Reshaping a minibinder for the ferric uptake regulation protein

Target, the ferric uptake regulation protein from Nitrospinota (possibly a single domain of it): MASKELEVLEDYIAQNNLKITRQRRSVLNAFLECEKHVSAEELYKLVTEKEPKIGLATVYRTLALLTQSQLAQELDFGDGQKRYEHRFMHSHHDHMICTECGKILEFNHPLIEKFQEEVATRNGFTITSHKLHMFGICSECR

Starting binder, 83 residues long: GPETREEEETFDGVTVKATVTRDGNTYTFDMPDDQVVVIKIKKDGKNNEIEITAYPKGFDEKDAIAIIIAVLILLFRLLAKNQ

Structure prediction before any mutation:
Amino acid sequence: MASKELEVLEDYIAQNNLKITRQRRSVLNAFLECEKHVSAEELYKLVTEKEPKIGLATVYRTLALLTQSQLAQELDFGDGQKRYEHRFMHSHHDHMICTECGKILEFNHPLIEKFQEEVATRNGFTITSHKLHMFGICSECR
Amino acid sequence: GPETREEEETFDGVTVKATVTRDGNTYTFDMPDDQVVVIKIKKDGKNNEIEITAYPKGFDEKDAIAIIIAVLILLFRLLAKNQ
């Protein structure tokens, strides 16, 4: 578990007069171990392997807290299911979504990040988040 | 009102010729074959975001990435002209 992520969450909690519980800490730890985006249901299954008594509602509330504190990004790929990705992986994944089969392809390119930062600087701000979604037809569906 | 102009940029051998429409903080890049890139710049103090939605013709990852980079270079130059 990375201590920087816990510090950010604790600062958010202090600023908002909230409590971090043992169950919320367990959800955070499981979330930080994820290699890719996850749904609340998928995260719940991972957490219950270590915390069998945890409820699904606690997972949802913790993901909401993480999103509000900017420790997580909520993703909507148009399939009616919300997914979450933590920002402490030191790189984000941009997404390509096949509009025929629903396949999601993840990609990352350093120059996309570089030029997004340059656009932000030219427009007078420091970027805090970015989203890149592509919608098309994958090679298997063509 | 919204203003449009024709712009061109090349990256990694891919040339983007776009009709660029600006509406506030939203930039729309219309390209041949119904390809579109929309870039929204959201500044609210503590949460500053660049949101890019792209509709390329196909999922050749290399070409799609080059199109996005070319569009970002175009946007950077457009912002520089408006100093």

The site combines an exposed strand edge with a largely hydrophobic face. The binder's fifth strand pairs, backbone to backbone, with the target from Thr128 to Phe135. Alongside it, the binder's helix lies against a target helix carrying Leu111, Ile112, Phe115, Val119 and Arg122, and reaches the target's strand residues Met96, Leu132 and Met134.

All structures and binding effects described here are predicted by computation, not measured at the bench. Each step modifies the best design so far, called the incumbent, and is judged against it.

1. Asn48Tyr places an aromatic ring in the binder's fifth strand, where the asparagine touches target Phe125, hydrogen-bonds to the backbone of Thr126 and pairs with Thr128 and Ser129. The variant ranks far worse and is dropped. Its position on the target cannot be modelled reliably, so it is only an inference that the ring is too bulky for this end of the strand pairing.

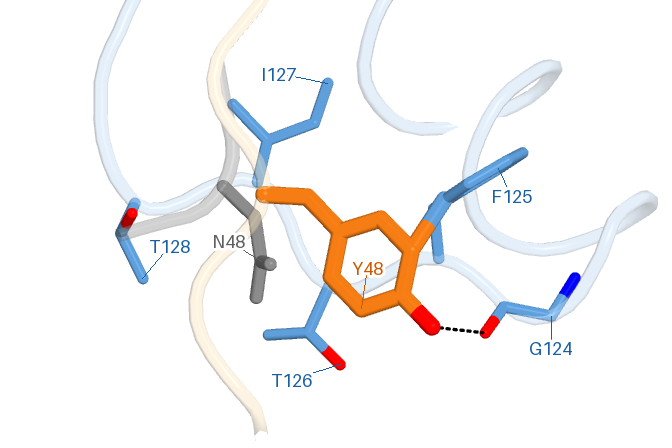
Asn48Tyr beside target Phe125, Thr126 and Thr128, with the old side chain in gray, the new one in orange and target residues in blue. Only one of the repeated predictions is pictured each time, with dashes for its possible hydrogen bonds; the description keeps to bonds found in a majority of the models.

2. Phe11Tyr adds a hydroxyl to a ring in the binder's first strand that rests on target Leu111. Predicted binding is weaker. The tyrosine meets target Phe115 instead, perhaps because the ring shifts to keep its polar tip out of a hydrophobic patch.

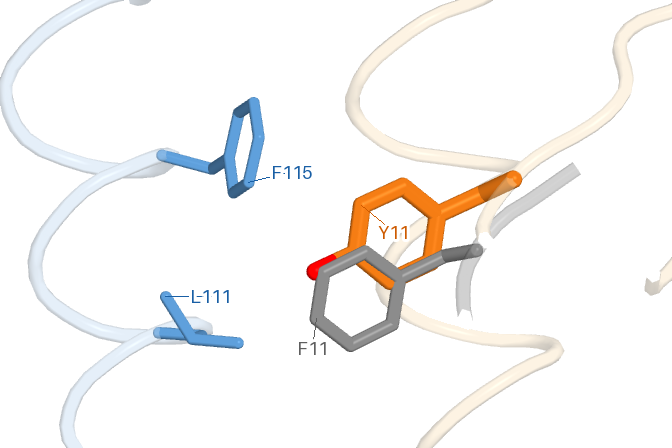
Phe11Tyr with target Leu111 and Phe115.

3. Ala80Val enlarges a residue near the end of the binder's helix, next to target Arg122. The substitution is predicted to be neutral, so the starting design stays. Valine keeps that contact and binder Leu79 gains one with target Val119, a reminder that extra contact need not bring an advantage.

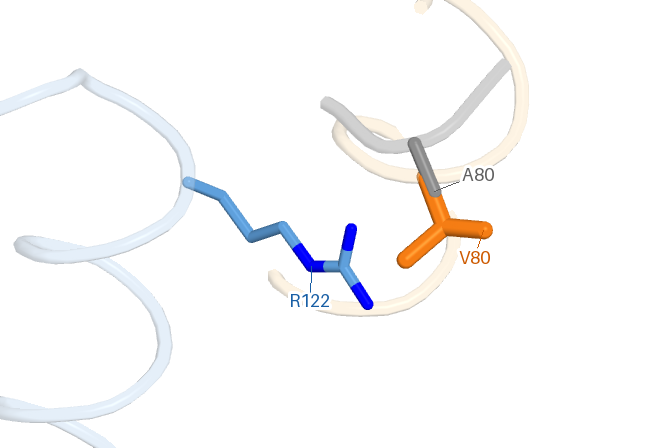
Ala80Val next to target Arg122.

4. Glu61Val/Leu72Lys alters the binder's helix where Glu61 touches target Met96 and where Leu72 sits among target Ile112, Phe115 and Gln116. This is a far poorer predicted binder. No dependable bound structure emerges. Burying a charged lysine among hydrophobic residues is a likely cause, though the valine may share the blame.

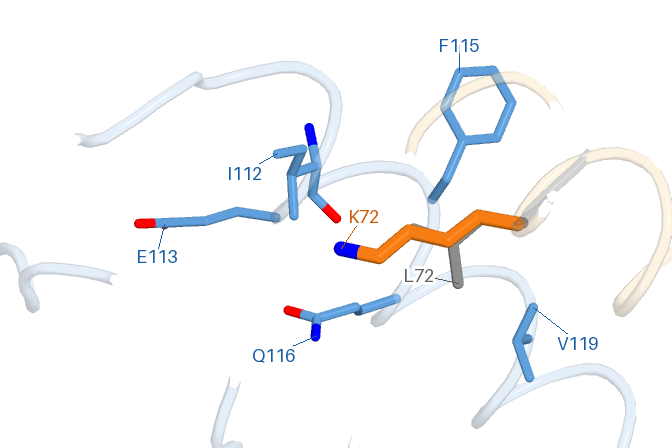
Leu72Lys, laid onto the earlier design's pose, among target Ile112, Phe115, Gln116 and Val119.

5. Ala64Val adds bulk to the binder's helix where alanine lies against target Met134. It is predicted to be strongly deleterious. The binding arrangement becomes uncertain, possibly because space is tight and valine, which branches close to the backbone and is ill suited to helices, cannot turn aside.

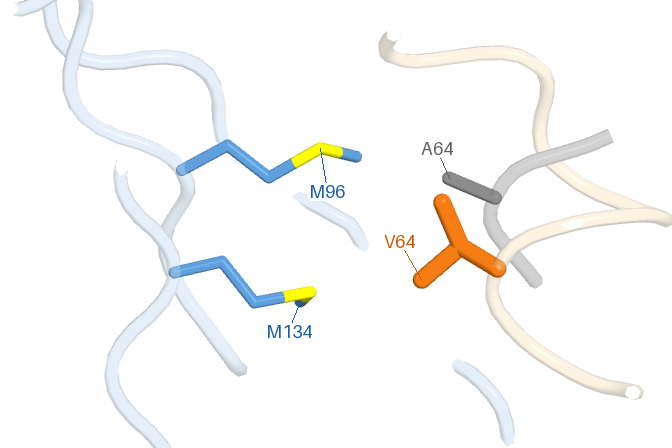
Ala64Val with target Met96 and Met134.

6. Lys43Leu/Ile52Trp changes the binder's fourth and fifth strands. The lysine hydrogen-bonds to the backbone of target Asn123 and touches Phe125, while the isoleucine contacts target Gln116 and Leu132 and pairs with Lys131 and His133. Predicted binding is much weaker. There is no trustworthy complex to inspect, and either the loss of lysine's hydrogen bond or crowding by tryptophan could be responsible.

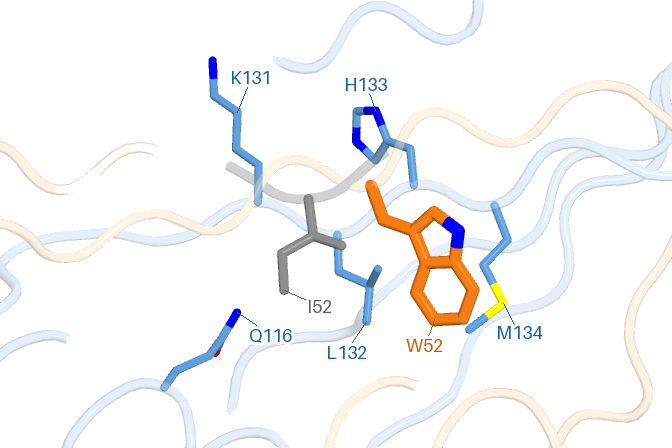
Ile52Trp, laid onto the earlier design's pose, near target Gln116, Leu132 and Met134.

7. Ile69Tyr replaces a binder helix residue nestled against target Leu111, Ile112 and Phe115. The design ranks worse. Tyrosine retains only Leu111, and although new contacts appear elsewhere, binder Phe11 leaves target Leu111 and binder Lys43 loses its hydrogen bond to target Asn123. The long ring seems to displace the binder from a surface that isoleucine fits.

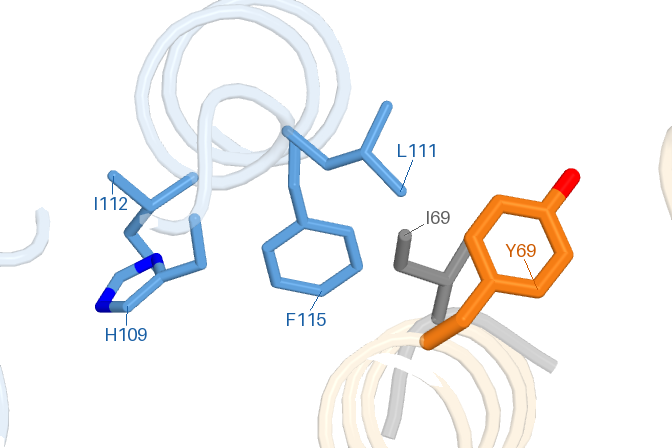
Ile69Tyr with target Leu111, Ile112 and Phe115.

8. Asn48Gly removes the fifth-strand side chain that touches target Phe125 and bonds to the backbone of Thr126. The result is a better predicted binder and becomes the incumbent. Glycine makes backbone hydrogen bonds with target Thr126 and Thr128. Binder Lys46 and Phe59 gain backbone bonds to target Thr126 and Ile137, respectively, although binder Glu49 loses its hydrogen bond to target Ser129. Glycine's small size and flexibility may let the chains settle together, which would also fit the result with tyrosine.

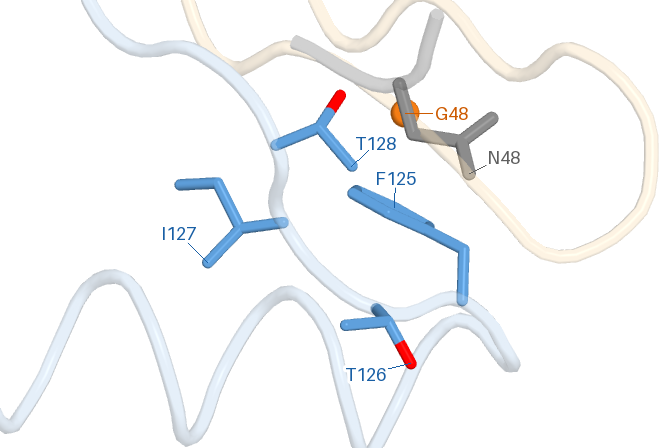
Asn48Gly alongside target Phe125, Thr126, Ile127 and Thr128.

9. Ala64Gln, made with Gly48 now in place, lengthens the binder helix residue facing target Met134. It is predicted to be deleterious. Glutamine still touches Met134, but the backbone bond between binder Phe59 and target Ile137 disappears. As with valine, limited room is a plausible cause, with the more flexible glutamine doing less harm.

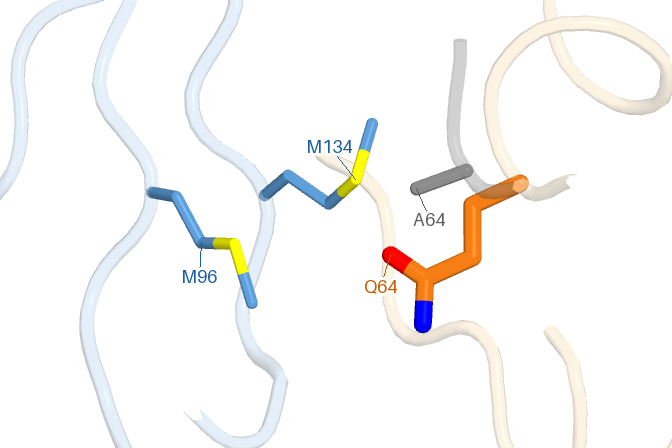
Ala64Gln near target Met96 and Met134.

10. Thr53Ile makes a fifth-strand binder residue more hydrophobic where it meets target Phe135. The ranking is essentially unchanged, and the incumbent stands. Isoleucine touches the same ring. Both residues are branched and suit strands, so threonine's hydroxyl appears to matter little.

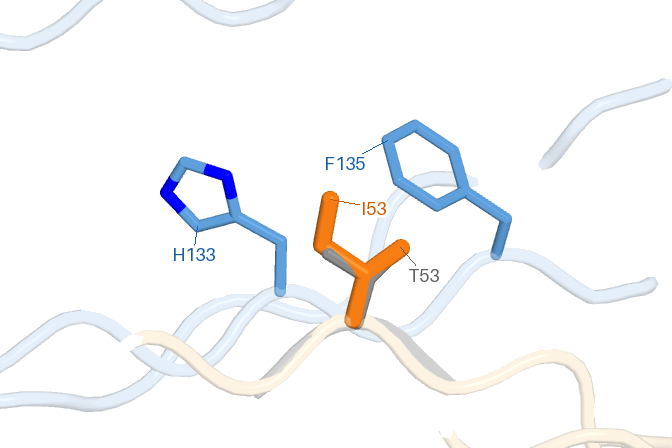
Thr53Ile with target His133 and Phe135.

11. Thr53Glu/Phe76Glu introduces negative charges at the binder strand position beside target Phe135 and at a helix position covering target Glu118, Val119 and Arg122. Together they are predicted to be neutral and are not kept. Binder Glu53 still touches Phe135, while Glu76 gives up Val119 and forms a salt bridge with Arg122. The charge pairing may offset lost hydrophobic contact, but the separate effects are unknown.

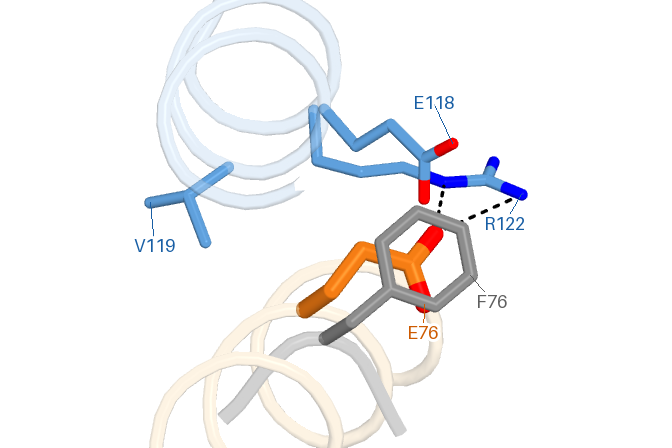
Phe76Glu facing target Glu118, Val119 and Arg122.

12. Ile73Val shortens a binder helix residue that leans on target Phe115. Predicted binding stays about the same, and isoleucine remains. Valine reaches the ring too, suggesting that the extra carbon contributes little.

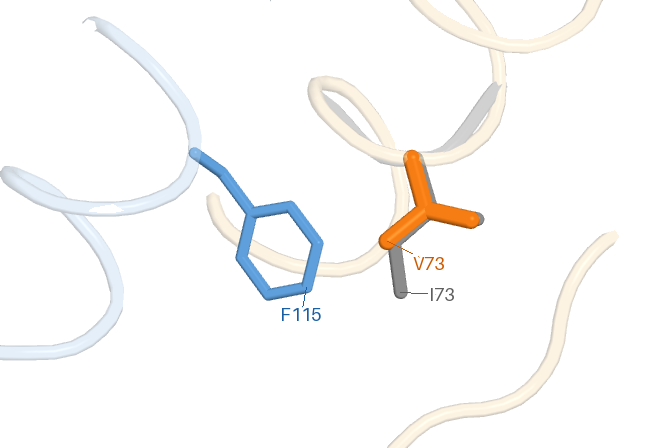
Ile73Val beside target Phe115, with the old binder laid onto the new pose.

13. Ala80Gln puts a longer, polar side chain on the binder's helix, where the incumbent's alanine only grazes target Arg122. The variant ranks about level and is set aside. Glutamine lies against the arginine, while binder Ile65 loses contact with target Phe107. Taken with the valine result, this suggests a tolerant position at the rim.

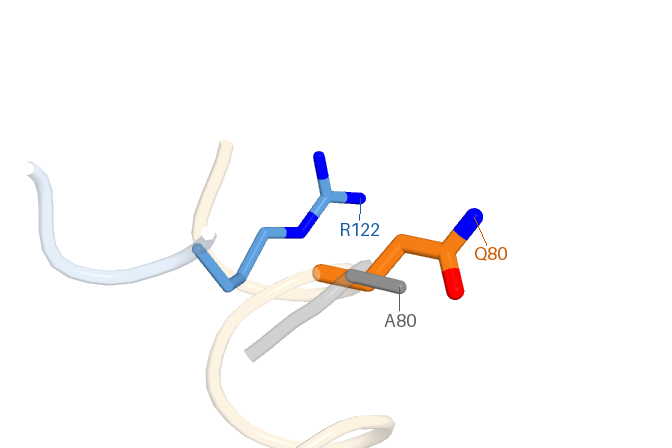
Ala80Gln next to target Arg122.

14. Ile68Met/Leu72Gln changes the middle of the binder's helix. The isoleucine contacts target Ile112, Leu132 and Met134, and the leucine contacts target Ile112, Phe115 and Gln116. The pair makes a poorer predicted binder. Methionine no longer reaches Ile112, glutamine loses Gln116, and binder Ile69 parts from target Phe115. Looser, more polar packing in the core is a reasonable explanation, though neither substitution can be singled out.

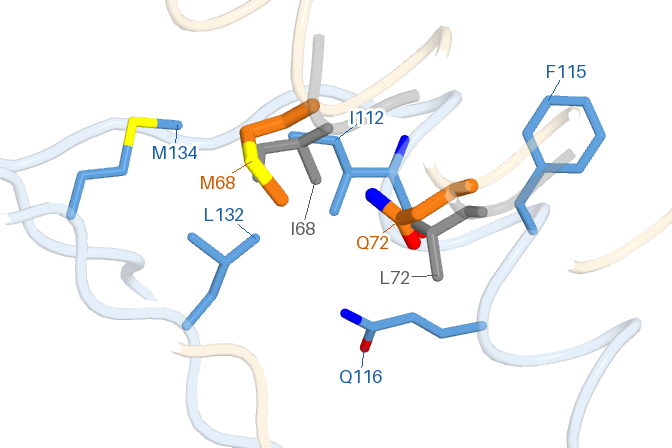
Ile68Met/Leu72Gln among target Ile112, Phe115, Gln116, Leu132 and Met134.

15. Ile41Phe brings an aromatic ring to the binder's fourth strand, where isoleucine touches target Asn123 and Phe125. Predicted binding is stronger, and this design takes over as incumbent. Phenylalanine keeps both neighbors and extends to target Val119, which binder Ile50 no longer touches. Binder Lys43 also gains a further hydrogen bond to Asn123. The ring probably fills the space between the target's helix and the following loop more completely.

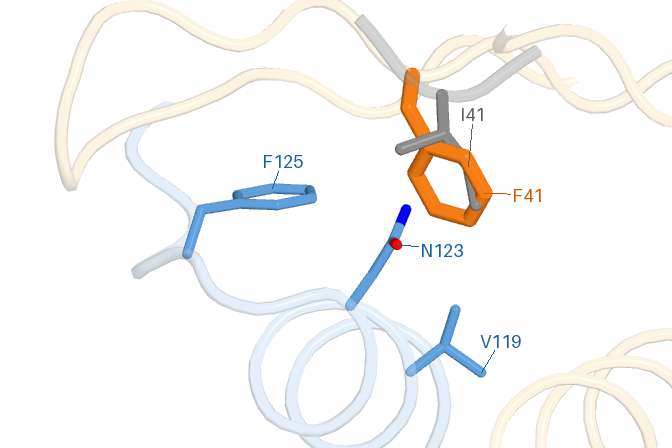
Ile41Phe with target Val119, Asn123 and Phe125.

16. Leu72Pro replaces the binder helix leucine that lies against target Ile112, Phe115 and Gln116. The variant ranks far worse. Proline touches only Phe115, and binder Phe11, Phe41 and Lys43 also lose interactions. Proline lacks the backbone hydrogen needed for helical bonding, so it likely distorts the helix as well as removing leucine's hydrophobic bulk.

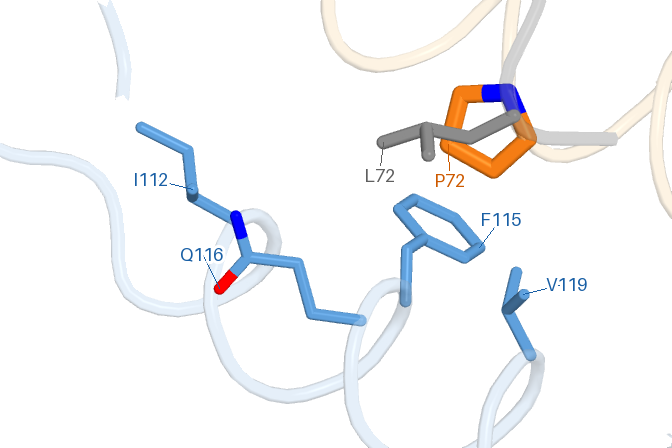
Leu72Pro opposite target Ile112, Phe115, Gln116 and Val119.

17. Glu6Pro/Gly58Tyr alters two binder loops. The glutamate has no lasting contact with the target, and the glycine just brushes target Ile137. The combination is predicted to be beneficial, and both substitutions join the incumbent. Binder Pro6 still makes no steady contact, whereas Tyr58 rests on target Ile137 and Arg142, and binder Lys57 gains a backbone bond with Ile137. An aromatic ring suits both a hydrophobic side chain and an arginine, and proline may stiffen its loop, but this step cannot divide the credit.

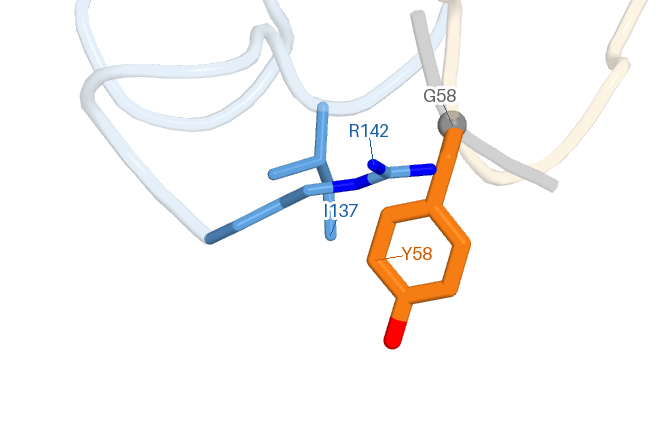
Gly58Tyr with target Ile137 and Arg142, the old binder laid onto the new pose.

18. Thr53Ile/Ala80Gln combines substitutions at the binder strand position touching target Phe135 and the helix position touching target Arg122. Predicted binding hardly moves, and neither is adopted. Each new side chain keeps its predecessor's partner, in line with their neutral results when tried separately.

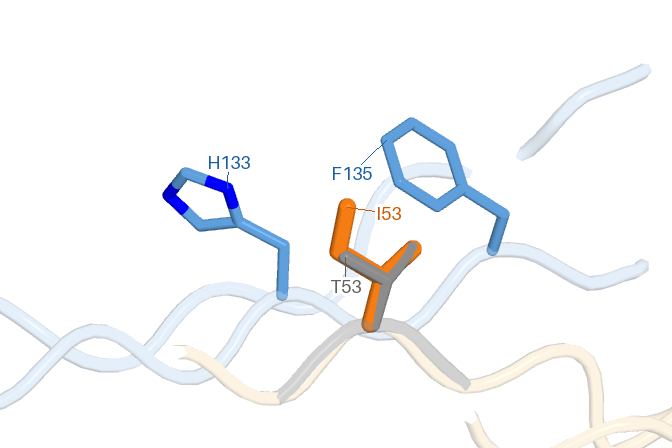
Thr53Ile near target His133 and Phe135.

19. Gly45Pro restricts the binder loop leading into the fifth strand, at a residue with no persistent target contact. The design ranks worse and is discarded. Proline does not engage the target either. Binder Gly48 gains a backbone bond with target Ser129, but binder Lys46 loses its bond with target Thr126 and binder Asn47 leaves target Thr128. The loop may need glycine's freedom to position these neighbors.

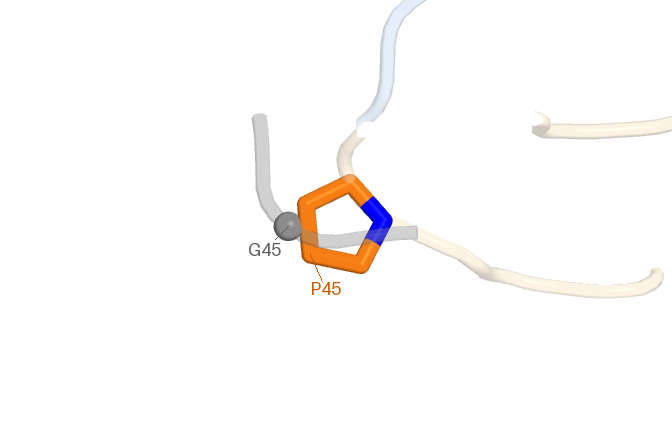
Gly45Pro, with no target residue near enough to be drawn.

The best design overall comes from step 17. It carries Glu6Pro/Ile41Phe/Asn48Gly/Gly58Tyr, ranks far better than the starting binder, and has a confidently modelled interface.

Final sequence: GPETRPEEETFDGVTVKATVTRDGNTYTFDMPDDQVVVIKFKKDGKNGEIEITAYPKYFDEKDAIAIIIAVLILLFRLLAKNQ

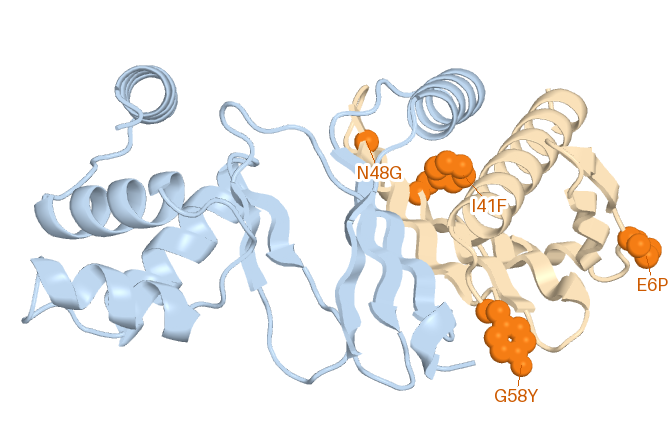
The whole final complex, with the target in pale blue, the binder in pale orange and the side chains that differ from the start as orange spheres.

Against this target, the predictions favor a binder that continues the target's sheet, with backbone hydrogen bonds stretching from target Thr126 to Ile137. On the binder's pairing strand they favor glycine at 48, preceded by a flexible Gly45 in the loop, while Ile50, Ile52 and Ala54 supply hydrophobic packing. Aromatic rings flank this strand. Binder Phe41 covers target Val119, Asn123 and Phe125, and binder Tyr58 and Phe59 lie around target Ile137, although the tyrosine's benefit is seen only together with Pro6.

On the binder's helix, the predictions favor a small alanine at 64 against target Met134, and aliphatic residues at 68, 69 and 72 over the patch around target Ile112 and Phe115. Binder positions 53, 73 and 80 accept the alternatives tried without a predicted gain, as does 76 with glutamate when paired with Glu53. The changes to avoid in the binder are larger residues at 64, tyrosine at 11, 48 or 69, and proline at 45 or 72. Polar or charged residues at 72 and tryptophan at 52 also look unfavorable, though that evidence comes only from paired substitutions.